Side-chain swaps in a minibinder against XerC

The target is the tyrosine recombinase XerC from Mycobacteriales, possibly a single domain of it.

Target sequence: MTGDRYPDQQMPFAEPLPPQWQRFADLREDLLLNYSYNTARAYWNDLDEWFRWAVERDKDVLRLTEKDKKQYVALLRRRKYSESTIRRRTVTLRLLYRIKKNGRKNG

Starting minibinder: PRRPATRRDQRGLKRRVFRLLLPLMDASQDVRLRALAEWILRDGAAYGPVMSPEELARAVAADGSVPLADLEAKVAEVRAA

All structures and binding effects described here are computational predictions that only experiments could confirm.

The first candidate has proline in place of Ala45, in the binder's second helix, and predicted affinity is about the same. Neither residue makes steady contact with the target. The starting sequence remains the working design.

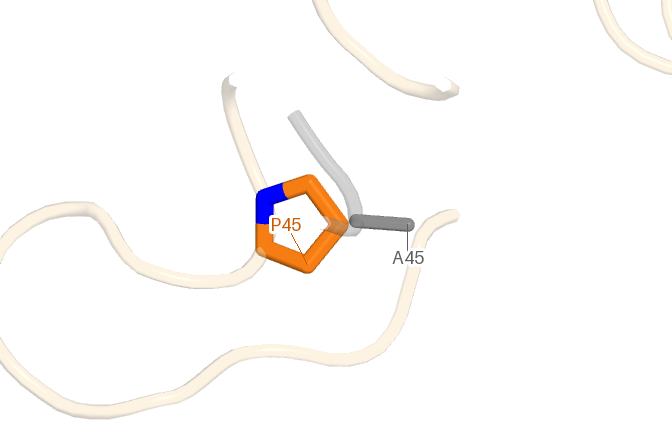
Proline in place of Ala45, with no target residue close enough to draw; close-ups show old side chains in gray, new ones in orange and target residues in blue. Each close-up shows one of several predicted models, with close polar atoms joined by dashes; only those that persist from model to model count as bonds in the text.

With glycine in place of Asp26, in a binder loop, predicted affinity is far lower and no reliable bound arrangement emerges. Asp26 has no steady target contact, so the contacts do not explain the loss. Glycine may leave the loop too flexible. Aspartate stays.

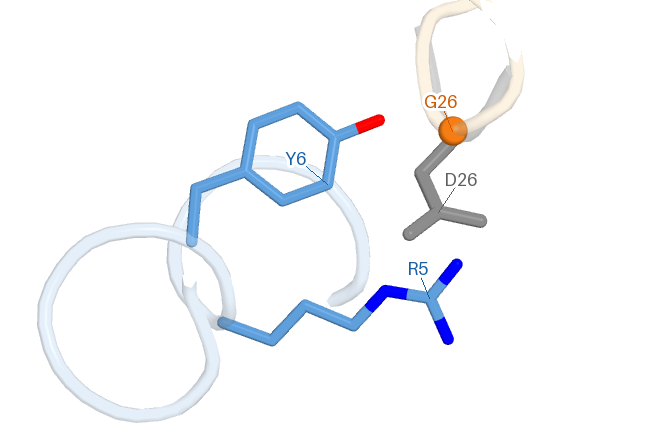
Glycine in place of Asp26, overlaid on the earlier pose, with target Arg5 and Tyr6.

Arginine in place of Gln10, in the binder's first helix, leaves predicted affinity essentially unchanged. Like the glutamine, it finds no lasting partner on the target, and the swap is not kept.

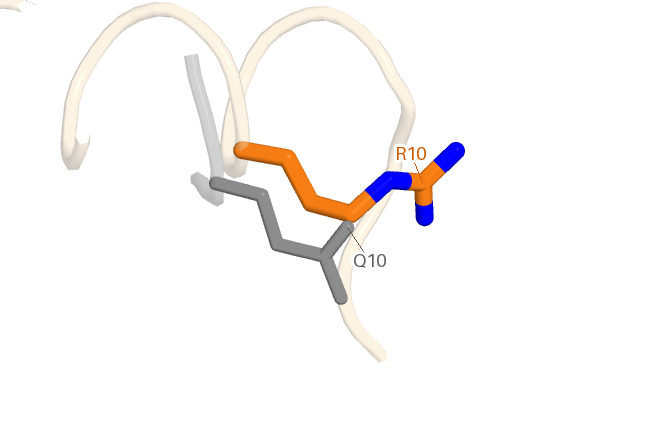
Arginine in place of Gln10, with no target residue within drawing range.

Asparagine in place of Arg15, on the same helix, makes predicted affinity much lower. The arginine lies against target Glu29 and Leu33 and forms a salt bridge with Glu29, whereas the candidate cannot be placed on the target with confidence. Short, neutral asparagine probably lacks the reach and charge needed here, so arginine is retained.

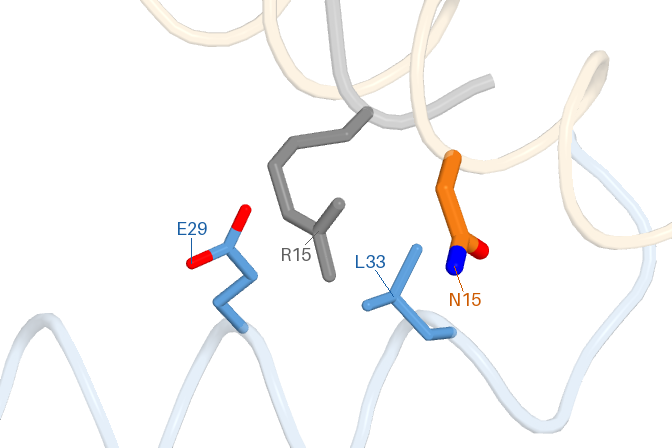
Asparagine in place of Arg15, with target Glu29 and Leu33.

The next candidate carries histidine in place of Ser65, in a binder loop, and its predicted affinity is far lower. The small serine rests against target Tyr37. With histidine the modelled complex becomes uncertain, perhaps because the ring has too little room.

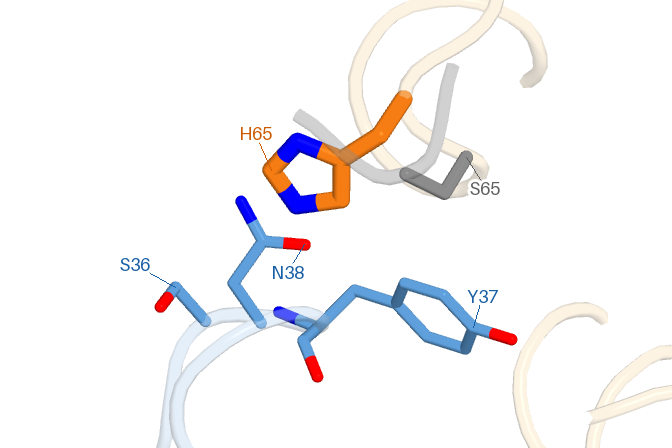
Histidine in place of Ser65, with target Ser36, Tyr37 and Asn38.

Leucine in place of Ser65 also gives much lower predicted affinity, again without a dependable binding pose. A polar ring and a hydrophobic branch fare alike, which suggests that size is the limit beside target Tyr37. The working design keeps serine.

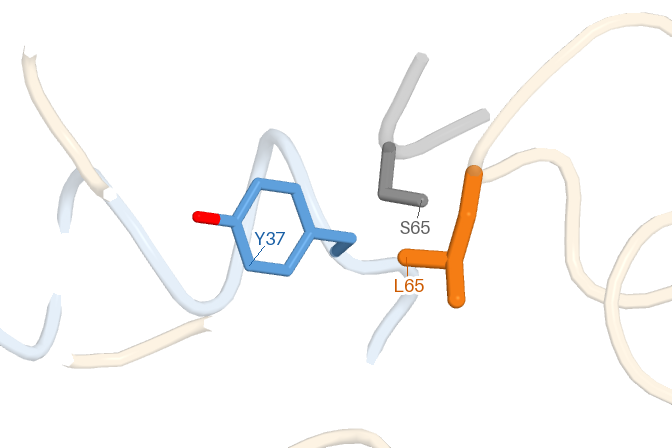
Leucine in place of Ser65, with target Tyr37.

For leucine in place of Lys14, in the binder's first helix, predicted affinity is far lower. Lysine packs against target Leu33 and hydrogen bonds to the backbone of Leu33 and Tyr35. The candidate has no trustworthy bound structure, plausibly because a leucine side chain cannot donate hydrogen bonds. Lysine remains.

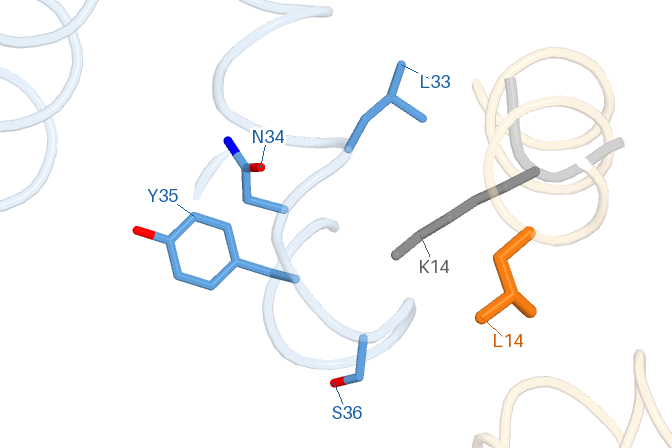
Leucine in place of Lys14, with target Leu33, Asn34, Tyr35 and Ser36.

Phenylalanine in place of Met25, in the loop after the binder's first helix, yields lower predicted affinity. Methionine touches target Arg41, Trp44 and Asn45, with a backbone hydrogen bond to Arg41. Phenylalanine preserves these except for the Trp44 contact. Binder Asp63 gains contact with target Tyr37, but binder Leu22 loses its packing on Tyr37 and Arg41. The rigid ring may disturb its neighbors' fit, and it is not adopted.

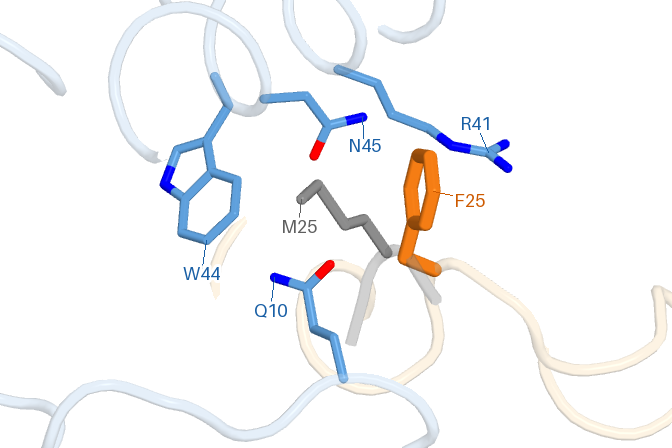
Phenylalanine in place of Met25, with target Gln10, Arg41, Trp44 and Asn45.

With glutamate in place of Met25, predicted affinity is higher. Glutamate gives up the backbone hydrogen bond and the Trp44 and Asn45 contacts, but stays against target Arg41 and forms a salt bridge with it. The pose shifts: binder Phe18 trades target Leu33 for Arg41 and Trp44, and binder Leu22 leaves Tyr37. Both swaps at this position lose the Trp44 contact, so the charge pairing more likely explains their difference. This candidate becomes the working design.

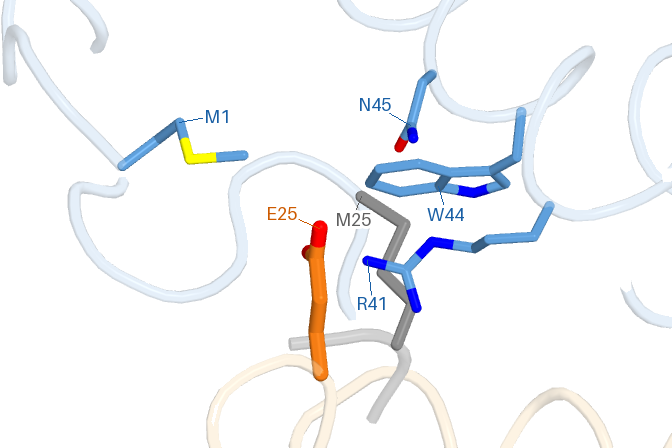
Glutamate in place of Met25, with target Met1, Arg41, Trp44 and Asn45.

Lysine in place of Arg15 makes little difference to predicted affinity. The pose moves and the contact with target Leu33 is lost, yet lysine maintains the packing and salt bridge with Glu29. Set beside the asparagine result, this points to a long, positive side chain as the main requirement. The working design is unchanged.

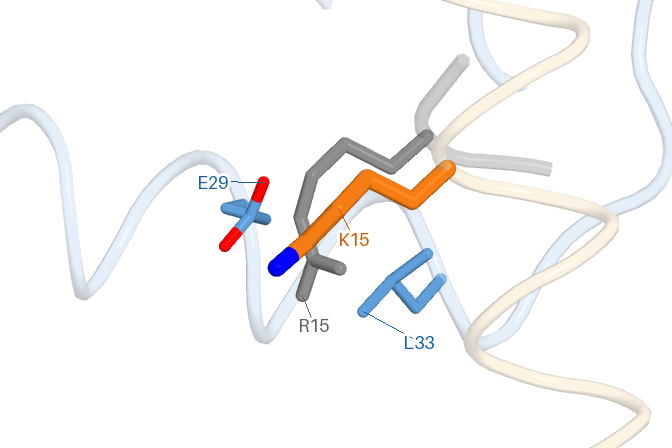
Lysine in place of Arg15, with target Glu29 and Leu33.

Methionine in place of Phe18, in the binder's first helix, leads to far lower predicted affinity. In the working design the ring sits among target Leu32, Tyr37, Ala40, Arg41 and Trp44, while methionine reaches only Leu32 and Leu33. A slender, flexible chain seems unable to cover this largely hydrophobic patch.

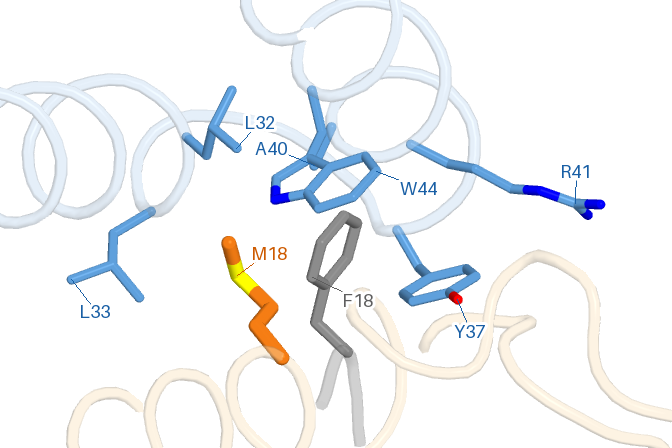
Methionine in place of Phe18, with target Leu32, Leu33, Tyr37, Ala40, Arg41 and Trp44.

When the swap is leucine in place of Phe18, predicted affinity is lower, though less severely. Leucine contacts target Leu32, Leu33 and Tyr37 but misses Ala40, Arg41 and Trp44. In the shifted pose, binder Leu22 regains Tyr37, and binder Glu25 and Arg32 hydrogen bond to target Asn45 and Tyr37, respectively. These gains apparently cannot make up for the broad aromatic surface, and phenylalanine stays.

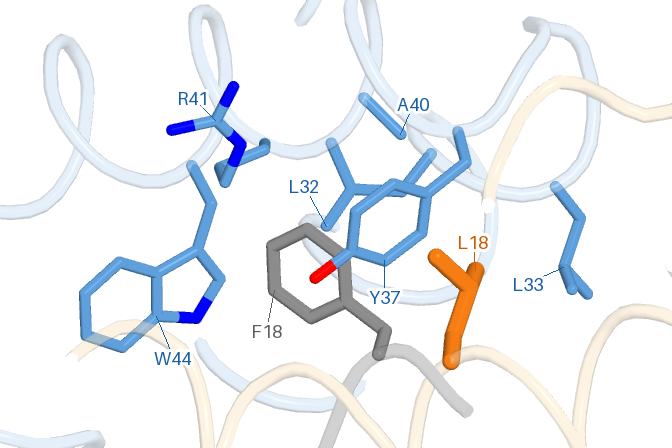
Leucine in place of Phe18, with target Leu32, Leu33, Tyr37, Ala40, Arg41 and Trp44.

Phenylalanine in place of Met51, in a binder loop, results in much higher predicted affinity. Neither side chain touches the target steadily, so the effect is presumably indirect, perhaps through the binder's own packing. The pose changes, with binder Arg19 settling against target Glu29 and binder Leu21 making a backbone hydrogen bond to Arg41. Binder Phe18 returns to Leu33 and leaves Arg41 and Trp44, while binder Glu25 stops packing on Arg41. The swap joins Glu25 in the working design.

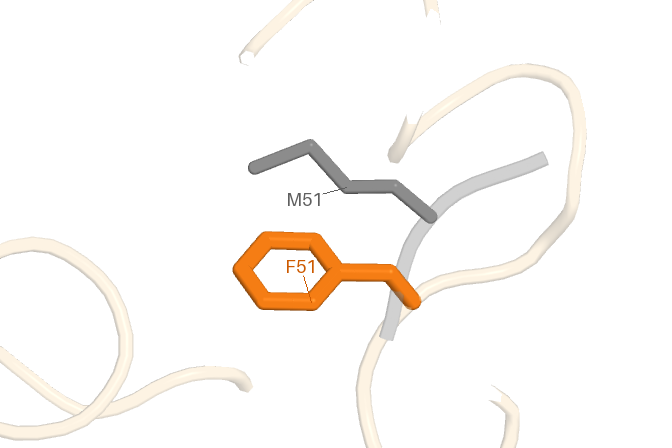
Phenylalanine in place of Met51, with no target residue near enough to show.

With isoleucine in place of Leu21, late in the binder's first helix, predicted affinity is far lower. Both side chains touch target Tyr37, but the backbone hydrogen bond to Arg41 disappears, as does the one from binder Leu22 to target Trp44. Isoleucine branches close to the backbone and may distort the helix end. Leucine is kept.

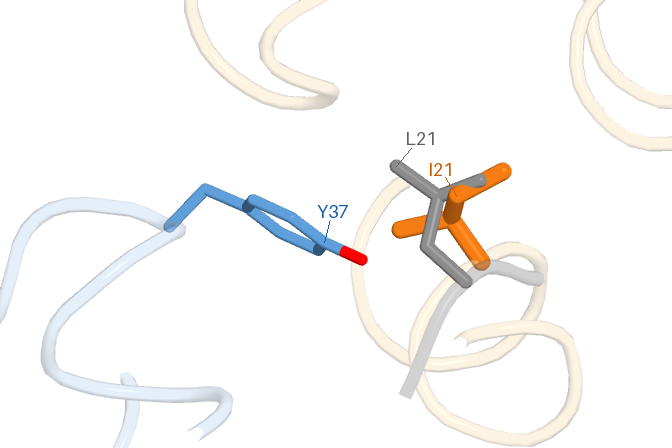
Isoleucine in place of Leu21, with target Tyr37.

A candidate with threonine in place of Arg15 has much lower predicted affinity. A hydrogen bond to target Glu29 replaces arginine's salt bridge and its packing on Glu29 and Leu33. As the pose shifts, binder Glu25 pairs with target Arg41 and binder Asp63 forms a backbone hydrogen bond with Tyr37. However, binder Arg19 no longer packs on Glu29, and binder Leu21 and Leu22 lose backbone bonds to Arg41 and Trp44, respectively. A short, neutral residue again appears inadequate, and arginine stays.

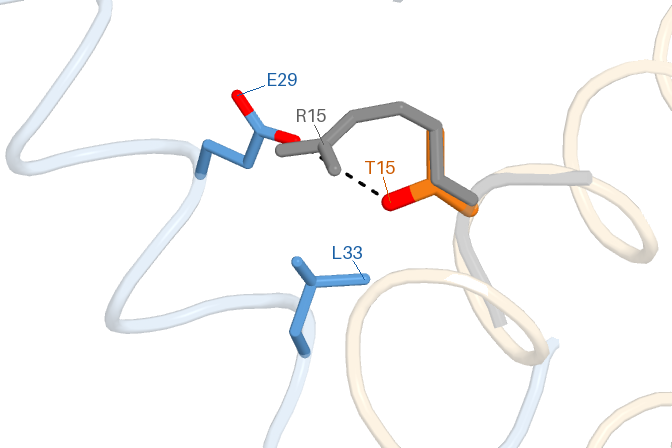
Threonine in place of Arg15, with the old binder overlaid on the new pose and target Glu29 and Leu33 shown.

Alanine in place of Leu22, at the end of the binder's first helix, leaves predicted affinity far lower. Leucine packs against target Tyr37, Arg41 and Trp44, with backbone hydrogen bonds to the latter two. Alanine instead touches target Ala14 in an altered pose. Binder Phe18 picks up target Phe13 and binder Asp63 bonds to the Tyr37 backbone, while binder Arg19, Leu21 and Pro23 lose interactions with Glu29, Arg41 and Glu15, respectively. Leucine's bulk probably anchors this end of the helix, and the swap is discarded.

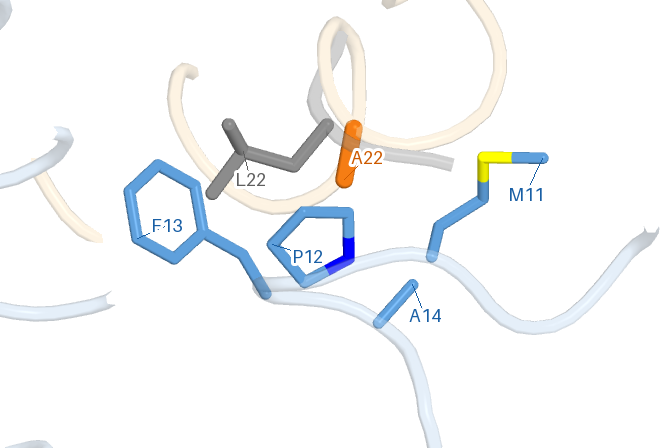
Alanine in place of Leu22, with the old binder overlaid on the new pose and target Met11, Pro12, Phe13 and Ala14 shown.

The best design overall has glutamate in place of Met25 and phenylalanine in place of Met51. Its modelled interface is confident, and its predicted affinity is far higher than that of the starting sequence.

Final minibinder: PRRPATRRDQRGLKRRVFRLLLPLEDASQDVRLRALAEWILRDGAAYGPVFSPEELARAVAADGSVPLADLEAKVAEVRAA

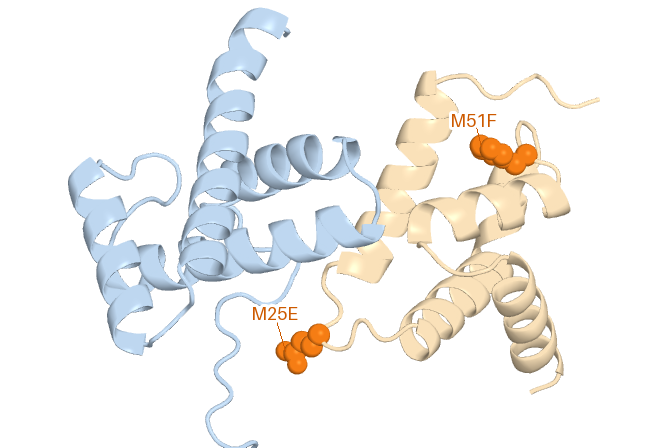
The whole final complex, with the target in pale blue, the binder in pale orange and the side chains that differ from the start as orange spheres.

For this target, the predictions favor an interface carried mainly by the binder's first helix. Position 14 suits lysine, which bonds to the target backbone at Leu33 and Tyr35. Position 15 needs a long, positive side chain for target Glu29, supported by binder Arg19. An aromatic ring at position 18 covers target Leu32, Leu33, Tyr37 and Ala40. Leucines at 21 and 22 pack against target Tyr37, with Leu22 also reaching Arg41 and Trp44, and a small serine at 65 fits beside Tyr37. Glutamate at 25 and phenylalanine at 51 are favored, although neither contacts the target steadily in the final model. The predictions argue against leucine at 14, short neutral residues at 15, methionine or leucine at 18, isoleucine at 21, alanine at 22, phenylalanine at 25, glycine at 26 and bulky side chains at 65.